A tryptophan, the only one in the chain, sits beside a tyrosine on a strand of the bacterial septation protein SpoVG, the target here. The binder is a nanobody. Every structure and every effect on binding described below is predicted by computation, not measured.

Target sequence: MSEELSLKVVRLHRFDGESKTKAFVDISLGDFIIKGLRVLEGKKGLFLGMPQEKAKDGKWYNAFYPITKEARQSLSDLVLAAYQE

Starting nanobody: EVQLVESGGGLVQAGDSLRLSCTASGRTFGLKARAWFRQAPGKEREFVSVINTLDDWTDYADSVRGRFSISADSAKNTVYLQMNSLKPEDTAVYYCAVGGDLYDDPVDDPSEYHHWGQGTQVTVSS

Predicted starting complex, target first:
Amino acid sequence: MSEELSLKVVRLHRFDGESKTKAFVDISLGDFIIKGLRVLEGKKGLFLGMPQEKAKDGKWYNAFYPITKEARQSLSDLVLAAYQE
Amino acid sequence: EVQLVESGGGLVQAGDSLRLSCTASGRTFGLKARAWFRQAPGKEREFVSVINTLDDWTDYADSVRGRFSISADSAKNTVYLQMNSLKPEDTAVYYCAVGGDLYDDPVDDPSEYHHWGQGTQVTVSS
Repeated sequence: MSEELSLKVVRLHRFDGESKTKAFVDISLGDFIIKGLRVLEGKKGLFLGMPQEKAKDGKWYNAFYPITKEARQSLSDLVLAAYQE
Repeated sequence: EVQLVESGGGLVQAGDSLRLSCTASGRTFGLKARAWFRQAPGKEREFVSVINTLDDWTDYADSVRGRFSISADSAKNTVYLQMNSLKPEDTAVYYCAVGGDLYDDPVDDPSEYHHWGQGTQVTVSS
């Protein structure tokens, strides 16, 4: 880590069927839990969806999200590997 | 309040090029997807192109792939659409849109985008 925070998948709930949402995923970030990540199926394969909140304008905004390319890739790799075993 | 202002539309001949610009202002924090959609008279609004400004990931509708190029200038909070080899079928009102952290399938769904510009007309004569 230098002071790298530990990221771990702590819950993964898979869905069967034809939904684009294939799983809900909760992770730990050190001593914190981040709930509501999603594994989504798209045209180019599986991808990671961030937790979202509905704002007063009725639209959904990310509540937790990476601010660097490397952070997004690391999080995506972690979650998608857990989904695929 | 997020506001989007498009510019660069106009009347051109087939084979010409145009460059559209869209500048965002207001609270764009966390809104990384910048997209162009277009709507021809009597048709539904269709996806043209998107860039995710976190990592410059891009995608294009098949009808424009190879002819159009999307880019962004994050310092100016501006996205561009370079349209080359224009065809009469490209005639439409072009709308810019912003959304969250979008990749893959959601990028072509207008409901995934939070804010929209008023549009700029592009007309390509034969």

Numbering runs sequentially along each chain, without antibody conventions. Every mutation is in the binder, and each step is made on, and compared with, the working design, meaning the best one so far.

Q: The starting design has no reliable placement on the target, so its CDR2 residue L54 has no assignable contacts. Does L54W damage the interface?

A: Yes, predicted binding suffers. The variant cannot be placed either, so no contact explains the decline. The starting design stays.

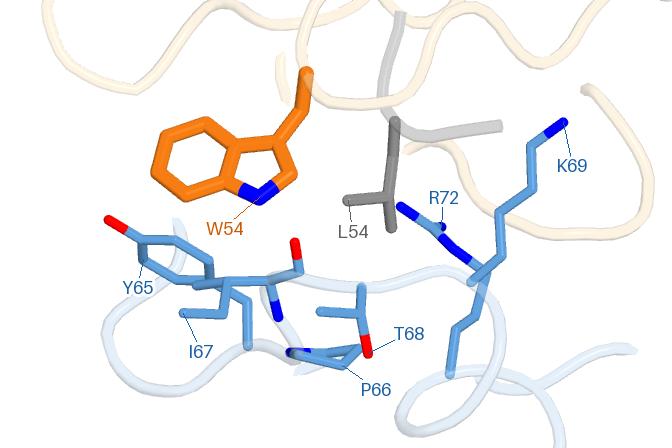
L54W near target Y65 through K69 and R72, with the old side chain in gray, the new one in orange and target residues in blue. The close-ups each come from a single predicted structure, whose polar contacts are dashed; the description keeps to bonds found in a majority of the models.

Q: P106E and H114N change two CDR3 residues, likewise without known contacts. Is binding enhanced?

A: Yes, it is predicted to be, and this becomes the working design. E106 rests against target L40 and F47, while N114 hydrogen-bonds to the backbone of target W60 and lies against Y61. The pair may anchor CDR3 at two separate patches, though neither mutation can take the credit alone.

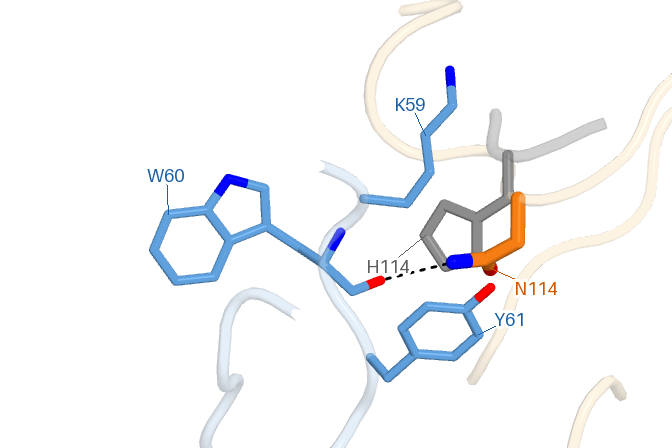
H114N with target K59, W60 and Y61.

Q: D59 in CDR2 grazes target K44. D104 in CDR3 contacts target G42 and F47 and hydrogen-bonds to the backbone of K43 and K44. Tighter or looser after D59E and D104I?

A: Much looser, by prediction, and both are dropped. The variant has no dependable placement. Isoleucine cannot make side-chain hydrogen bonds to that lysine-bearing loop, a plausible cost, but D59E may also contribute.

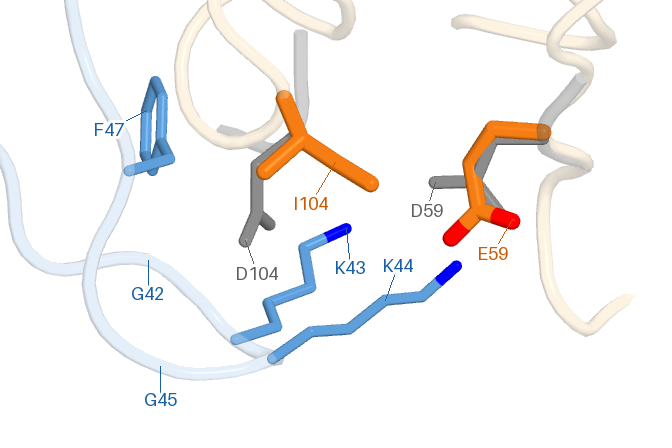
D104I and D59E, laid onto the earlier design's pose, with target G42 through G45 and F47.

Q: Y103 in CDR3 lies against target F47 and R72. In which direction does Y103N move binding?

A: Downward in the model, so tyrosine stays. The binding geometry becomes uncertain. Phenylalanine and arginine both pair well with aromatic rings, and a small amide probably offers them too little surface.

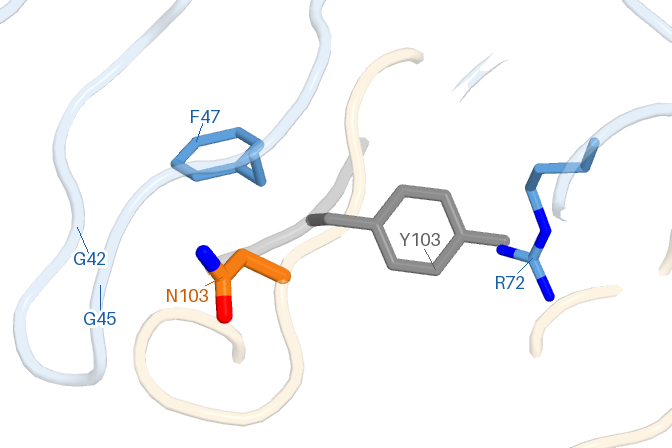
Y103N with target G42, G45, F47 and R72.

Q: Can you tell whether D59G, which removes the binder side chain that brushes target K44, harms the interface?

A: Yes, binding likely suffers, and D59 is kept. The complex is no longer modelled with confidence. So faint a contact hardly explains this, although lost charge attraction or a floppier backbone might.

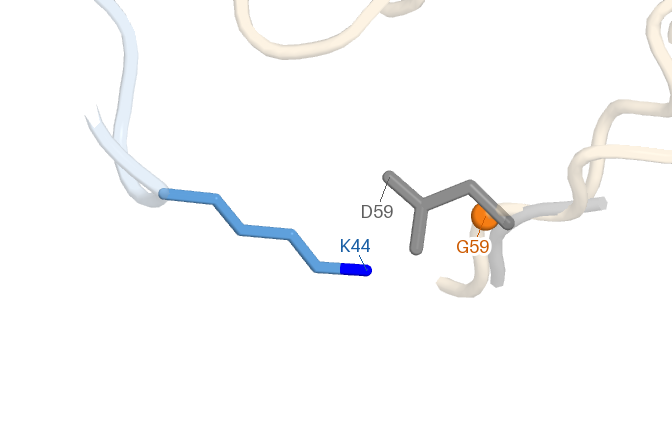
D59G with target K44.

Q: Binder D104 holds the backbone of target K43 and K44, and its neighbor D105 leans on K43. Do D104I and D105K together enhance binding?

A: No, predicted binding is greatly diminished, and the pair is discarded. No trustworthy arrangement emerges. Two negative charges disappear and a positive one arrives beside the target's lysines, which probably suits the loop badly, though the effects cannot be separated.

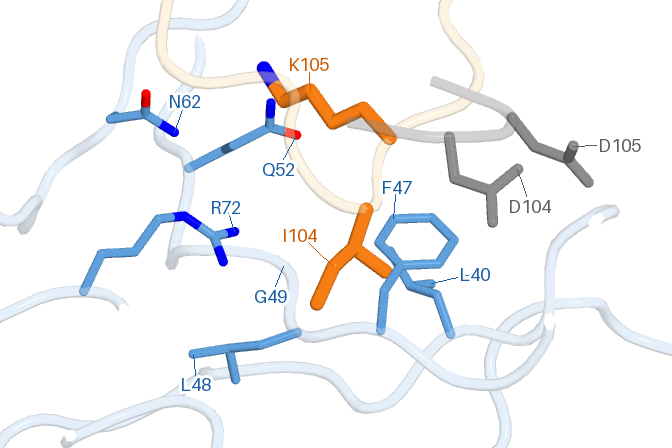
D104I and D105K, laid onto the earlier design's pose, with target residues including L40, F47, Q52, N62 and R72.

Q: D104T alone replaces the aspartate that touches target G42 and F47 and bonds to the K43 and K44 backbone. Tighter or looser?

A: Looser, as computed, so the aspartate remains. The nanobody's placement is again unclear. Threonine is polar, but it branches close to the backbone and may lack the reach or shape to engage this loop.

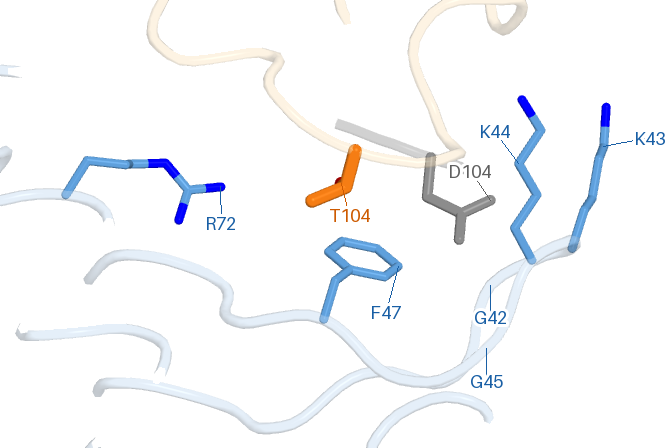
D104T with target G42 through G45, F47 and R72.

Q: G100 in CDR3 only skims target N62. Which way does binding go with G100N?

A: Sharply upward in the prediction, and N100 joins the working design. It hydrogen-bonds to the backbone of target W60 and N62 and fits against Y61 and N62. An amide can both donate and accept hydrogen bonds, which probably suits the exposed edge of this strand.

The surroundings shift too. Binder L31 gains target Y61, binder L54 trades target K69 for P66, and binder D101 loses its contact with target M50 and a backbone bond to N62.

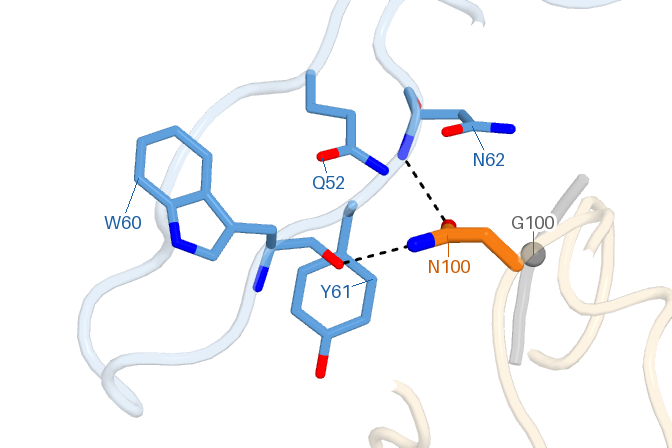
G100N with target Q52, W60, Y61 and N62.

Q: D55 in CDR2 rests on target K69, and binder D104 still meets target G42, K43, K44 and F47. Do D55W and D104L damage the interface?

A: Yes, expected binding suffers badly, and neither is kept. The variant finds no convincing position. Both mutations put a hydrophobic group where an acid faced lysines, and either could be responsible.

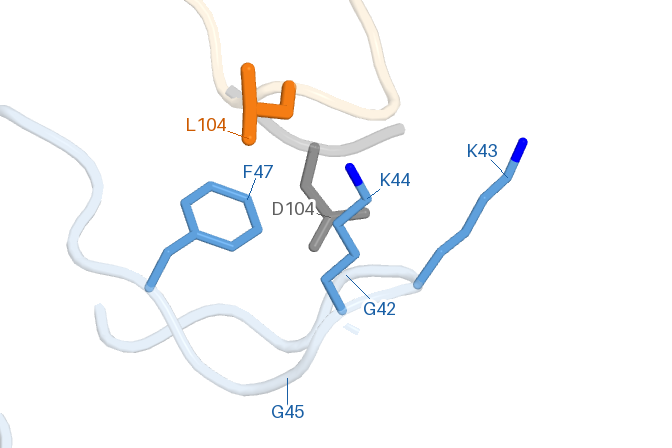
D104L with target G42 through G45 and F47.

Q: Binder D105 now forms a salt bridge with target K20 and touches K43. Is binding enhanced by D105E?

A: No, it is essentially unaltered in the model, so D105 stays. E105 contacts target G42 and K43 without the K20 bridge. Binder D104 loses both bonds to the target backbone and binder L54 leaves target P66, but binder D59 gains a salt bridge with target K44. The losses and gains may roughly cancel.

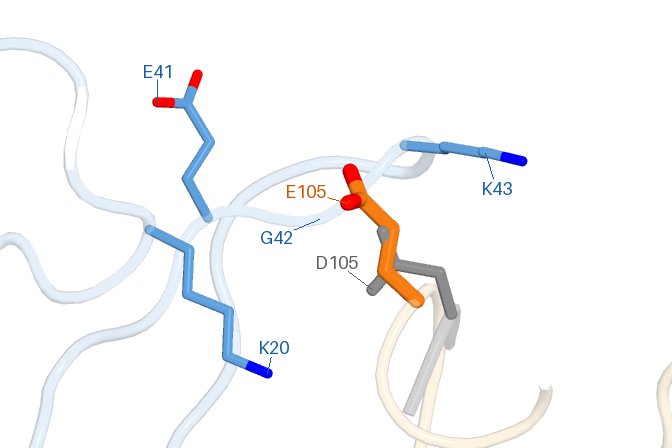
D105E with target K20, E41, G42 and K43.

Q: Binder N114 hydrogen-bonds to the backbone of target W60 and lies against Y61. Tighter or looser after N114S?

A: Predicted to be looser, so asparagine is retained. S114 touches target K59 and Y61 but makes no bond to W60, probably because it is too short. Binder H115 keeps only a packing contact in place of its hydrogen bond to target Y61, and binder L54 loses target P66.

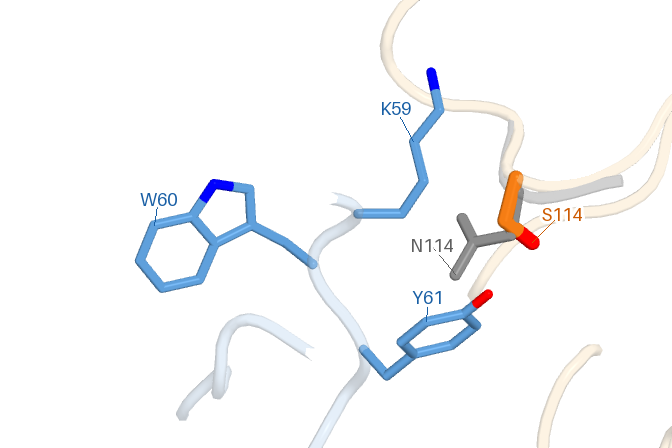
N114S with target K59, W60 and Y61.

Q: Binder L54 nestles against target P66, I67, T68 and R72, with binder D55 on target K69. In which direction do L54S and D55N shift binding?

A: Steeply downward, by computation, and both are set aside. The model cannot settle on a complex. Serine gives up hydrophobic surface and asparagine gives up a charge near basic residues, and either loss could matter.

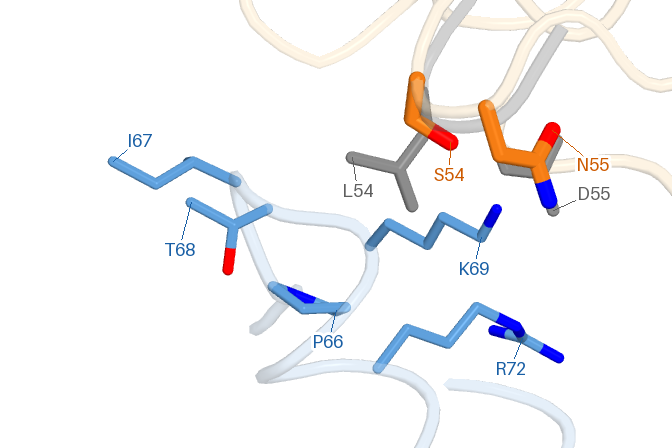
L54S and D55N, laid onto the earlier design's pose, with target P66 through K69 and R72.

Q: Binder N100 bonds to the backbone of target W60 and N62 and contacts Y61 and N62. Would you say N100S harms the interface?

A: Yes, binding likely suffers, and N100 stays. S100 keeps only the contact with target N62, and binder L54 slips off target P66. Serine and glycine both trail asparagine here, which suggests that the amide's reach and paired hydrogen bonds matter.

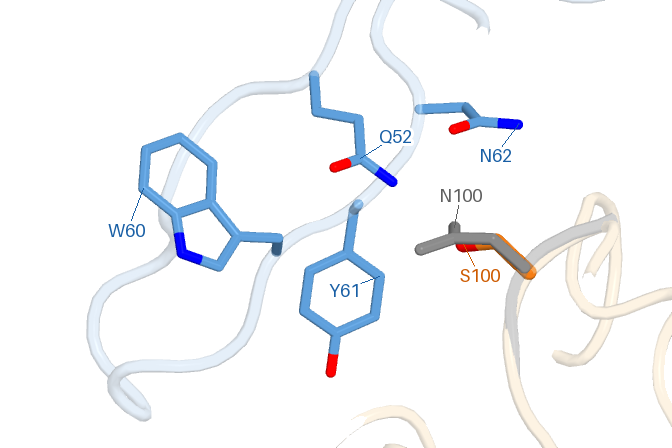
N100S with target Q52, W60, Y61 and N62.

Q: Binder L54 covers target P66 through T68 and R72, while binder N100 grips target W60 through N62. Is the variant with L54M and N100I an improvement?

A: No, its predicted binding is much diminished, and it is dropped. Its placement is unresolved. Isoleucine cannot reproduce the amide's hydrogen bonds, a likely cost, but the methionine's share is unknown.

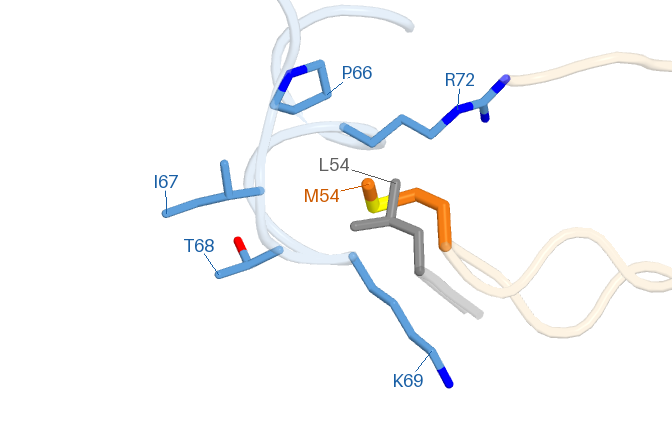
L54M with target P66 through K69 and R72.

Q: Binder D104 contacts target G42 and F47 and the K43 and K44 backbone, whereas S111 in CDR3 has no lasting contact. Tighter or looser with D104H and S111E?

A: Neither, really, in the prediction, so the working design stands. H104 lies against target K44, and E111 makes no consistent contact. Binder N52 gains a hydrogen bond and binder D55 a salt bridge, both to target R72, and binder D105 reaches target G42.

In exchange, binder L54, D105 and E106 lose target P66, K20 and F47, respectively. Aspartate at 104 is thus replaceable in this pairing, perhaps because new contacts compensate.

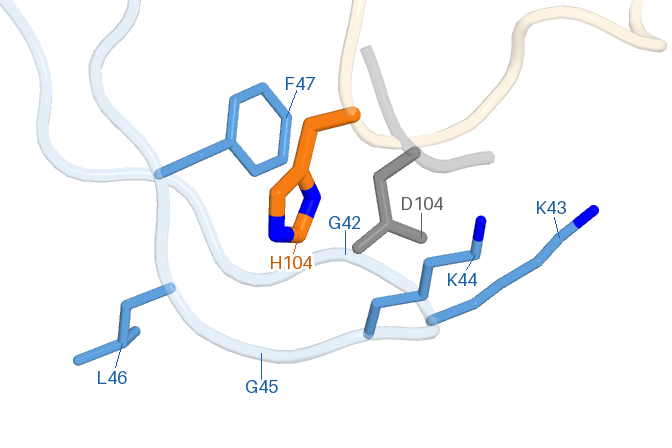
D104H with target G42 through F47.

Q: Y113 in CDR3 makes only glancing contact with target K59. Which direction does binding take with Y113G?

A: Far downward, as modelled, so tyrosine is kept. No credible complex results. The lost contact is too small to explain this, and the ring may instead support the shape of CDR3.

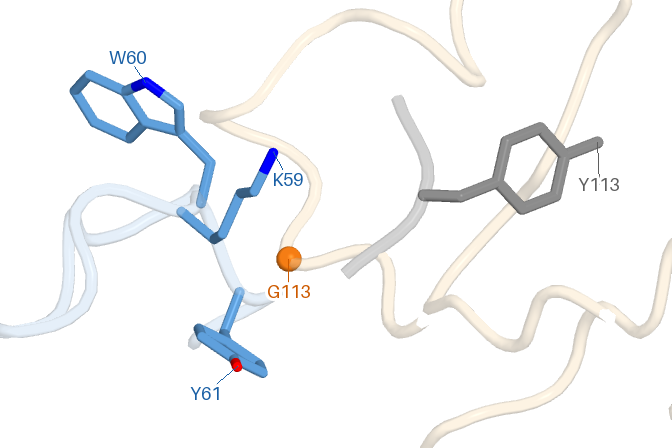
Y113G, laid onto the earlier design's pose, with target K59, W60 and Y61.

Q: In the working design, binder Y103 rests on target R72. Does Y103H damage the interface?

A: No, it likely benefits binding, and it is carried forward. H103 sits against target F47. Binder D55 gains a salt bridge with target R72, and binder D105 picks up target G42 and a bond to the K43 backbone. Binder D104 gives up those same two contacts, and binder L54 leaves target P66.

Since asparagine fared worse here, albeit in an earlier design, the position seems to need a ring. The smaller one may leave R72 freer to pair with an acid.

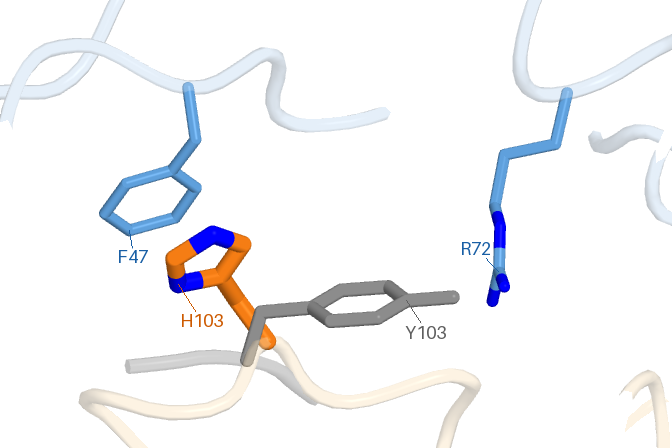
Y103H with target F47 and R72.

The best design overall carries G100N, Y103H, P106E and H114N. It is predicted to bind far better than the start, with moderate confidence in the modelled interface.

Final nanobody: EVQLVESGGGLVQAGDSLRLSCTASGRTFGLKARAWFRQAPGKEREFVSVINTLDDWTDYADSVRGRFSISADSAKNTVYLQMNSLKPEDTAVYYCAVGNDLHDDEVDDPSEYNHWGQGTQVTVSS

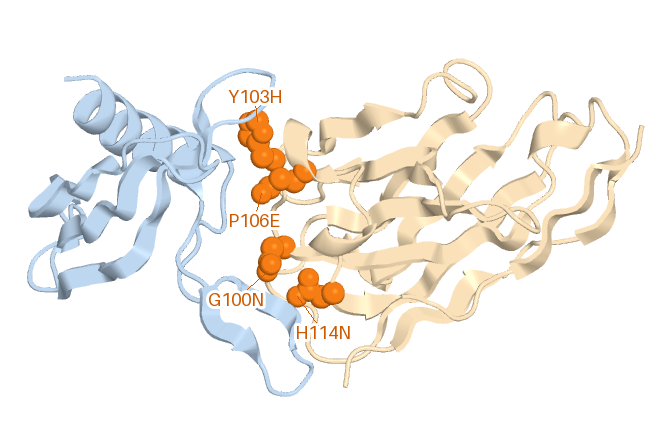
The whole final complex, with the target in pale blue, the binder in pale orange and side chains that differ from the start as orange spheres.

Against this target, the predictions favor amides along the strand from W60 to N62. Binder N100 and N114 both hydrogen-bond to its backbone, and serine does worse at each. Binder L31 and H115 add contacts to target Y61.

They also favor a compact ring at binder 103 against target F47, and hydrophobic cover for target I67 from binder F29 and L54. Acids meet the target's basic residues: binder D55 and D101 pair with R72, D104 with K44 and E106 with K20, while D105 bonds to the backbone of K43 and K44.

The predictions argue against threonine at binder 104, asparagine at 103, and glycine at 59 or 113, even though those last two positions hardly touch the target. Aliphatic residues at 100 or 104, lysine at 105, and changes to L54 or D55 also look unpromising, although most were tried only in pairs.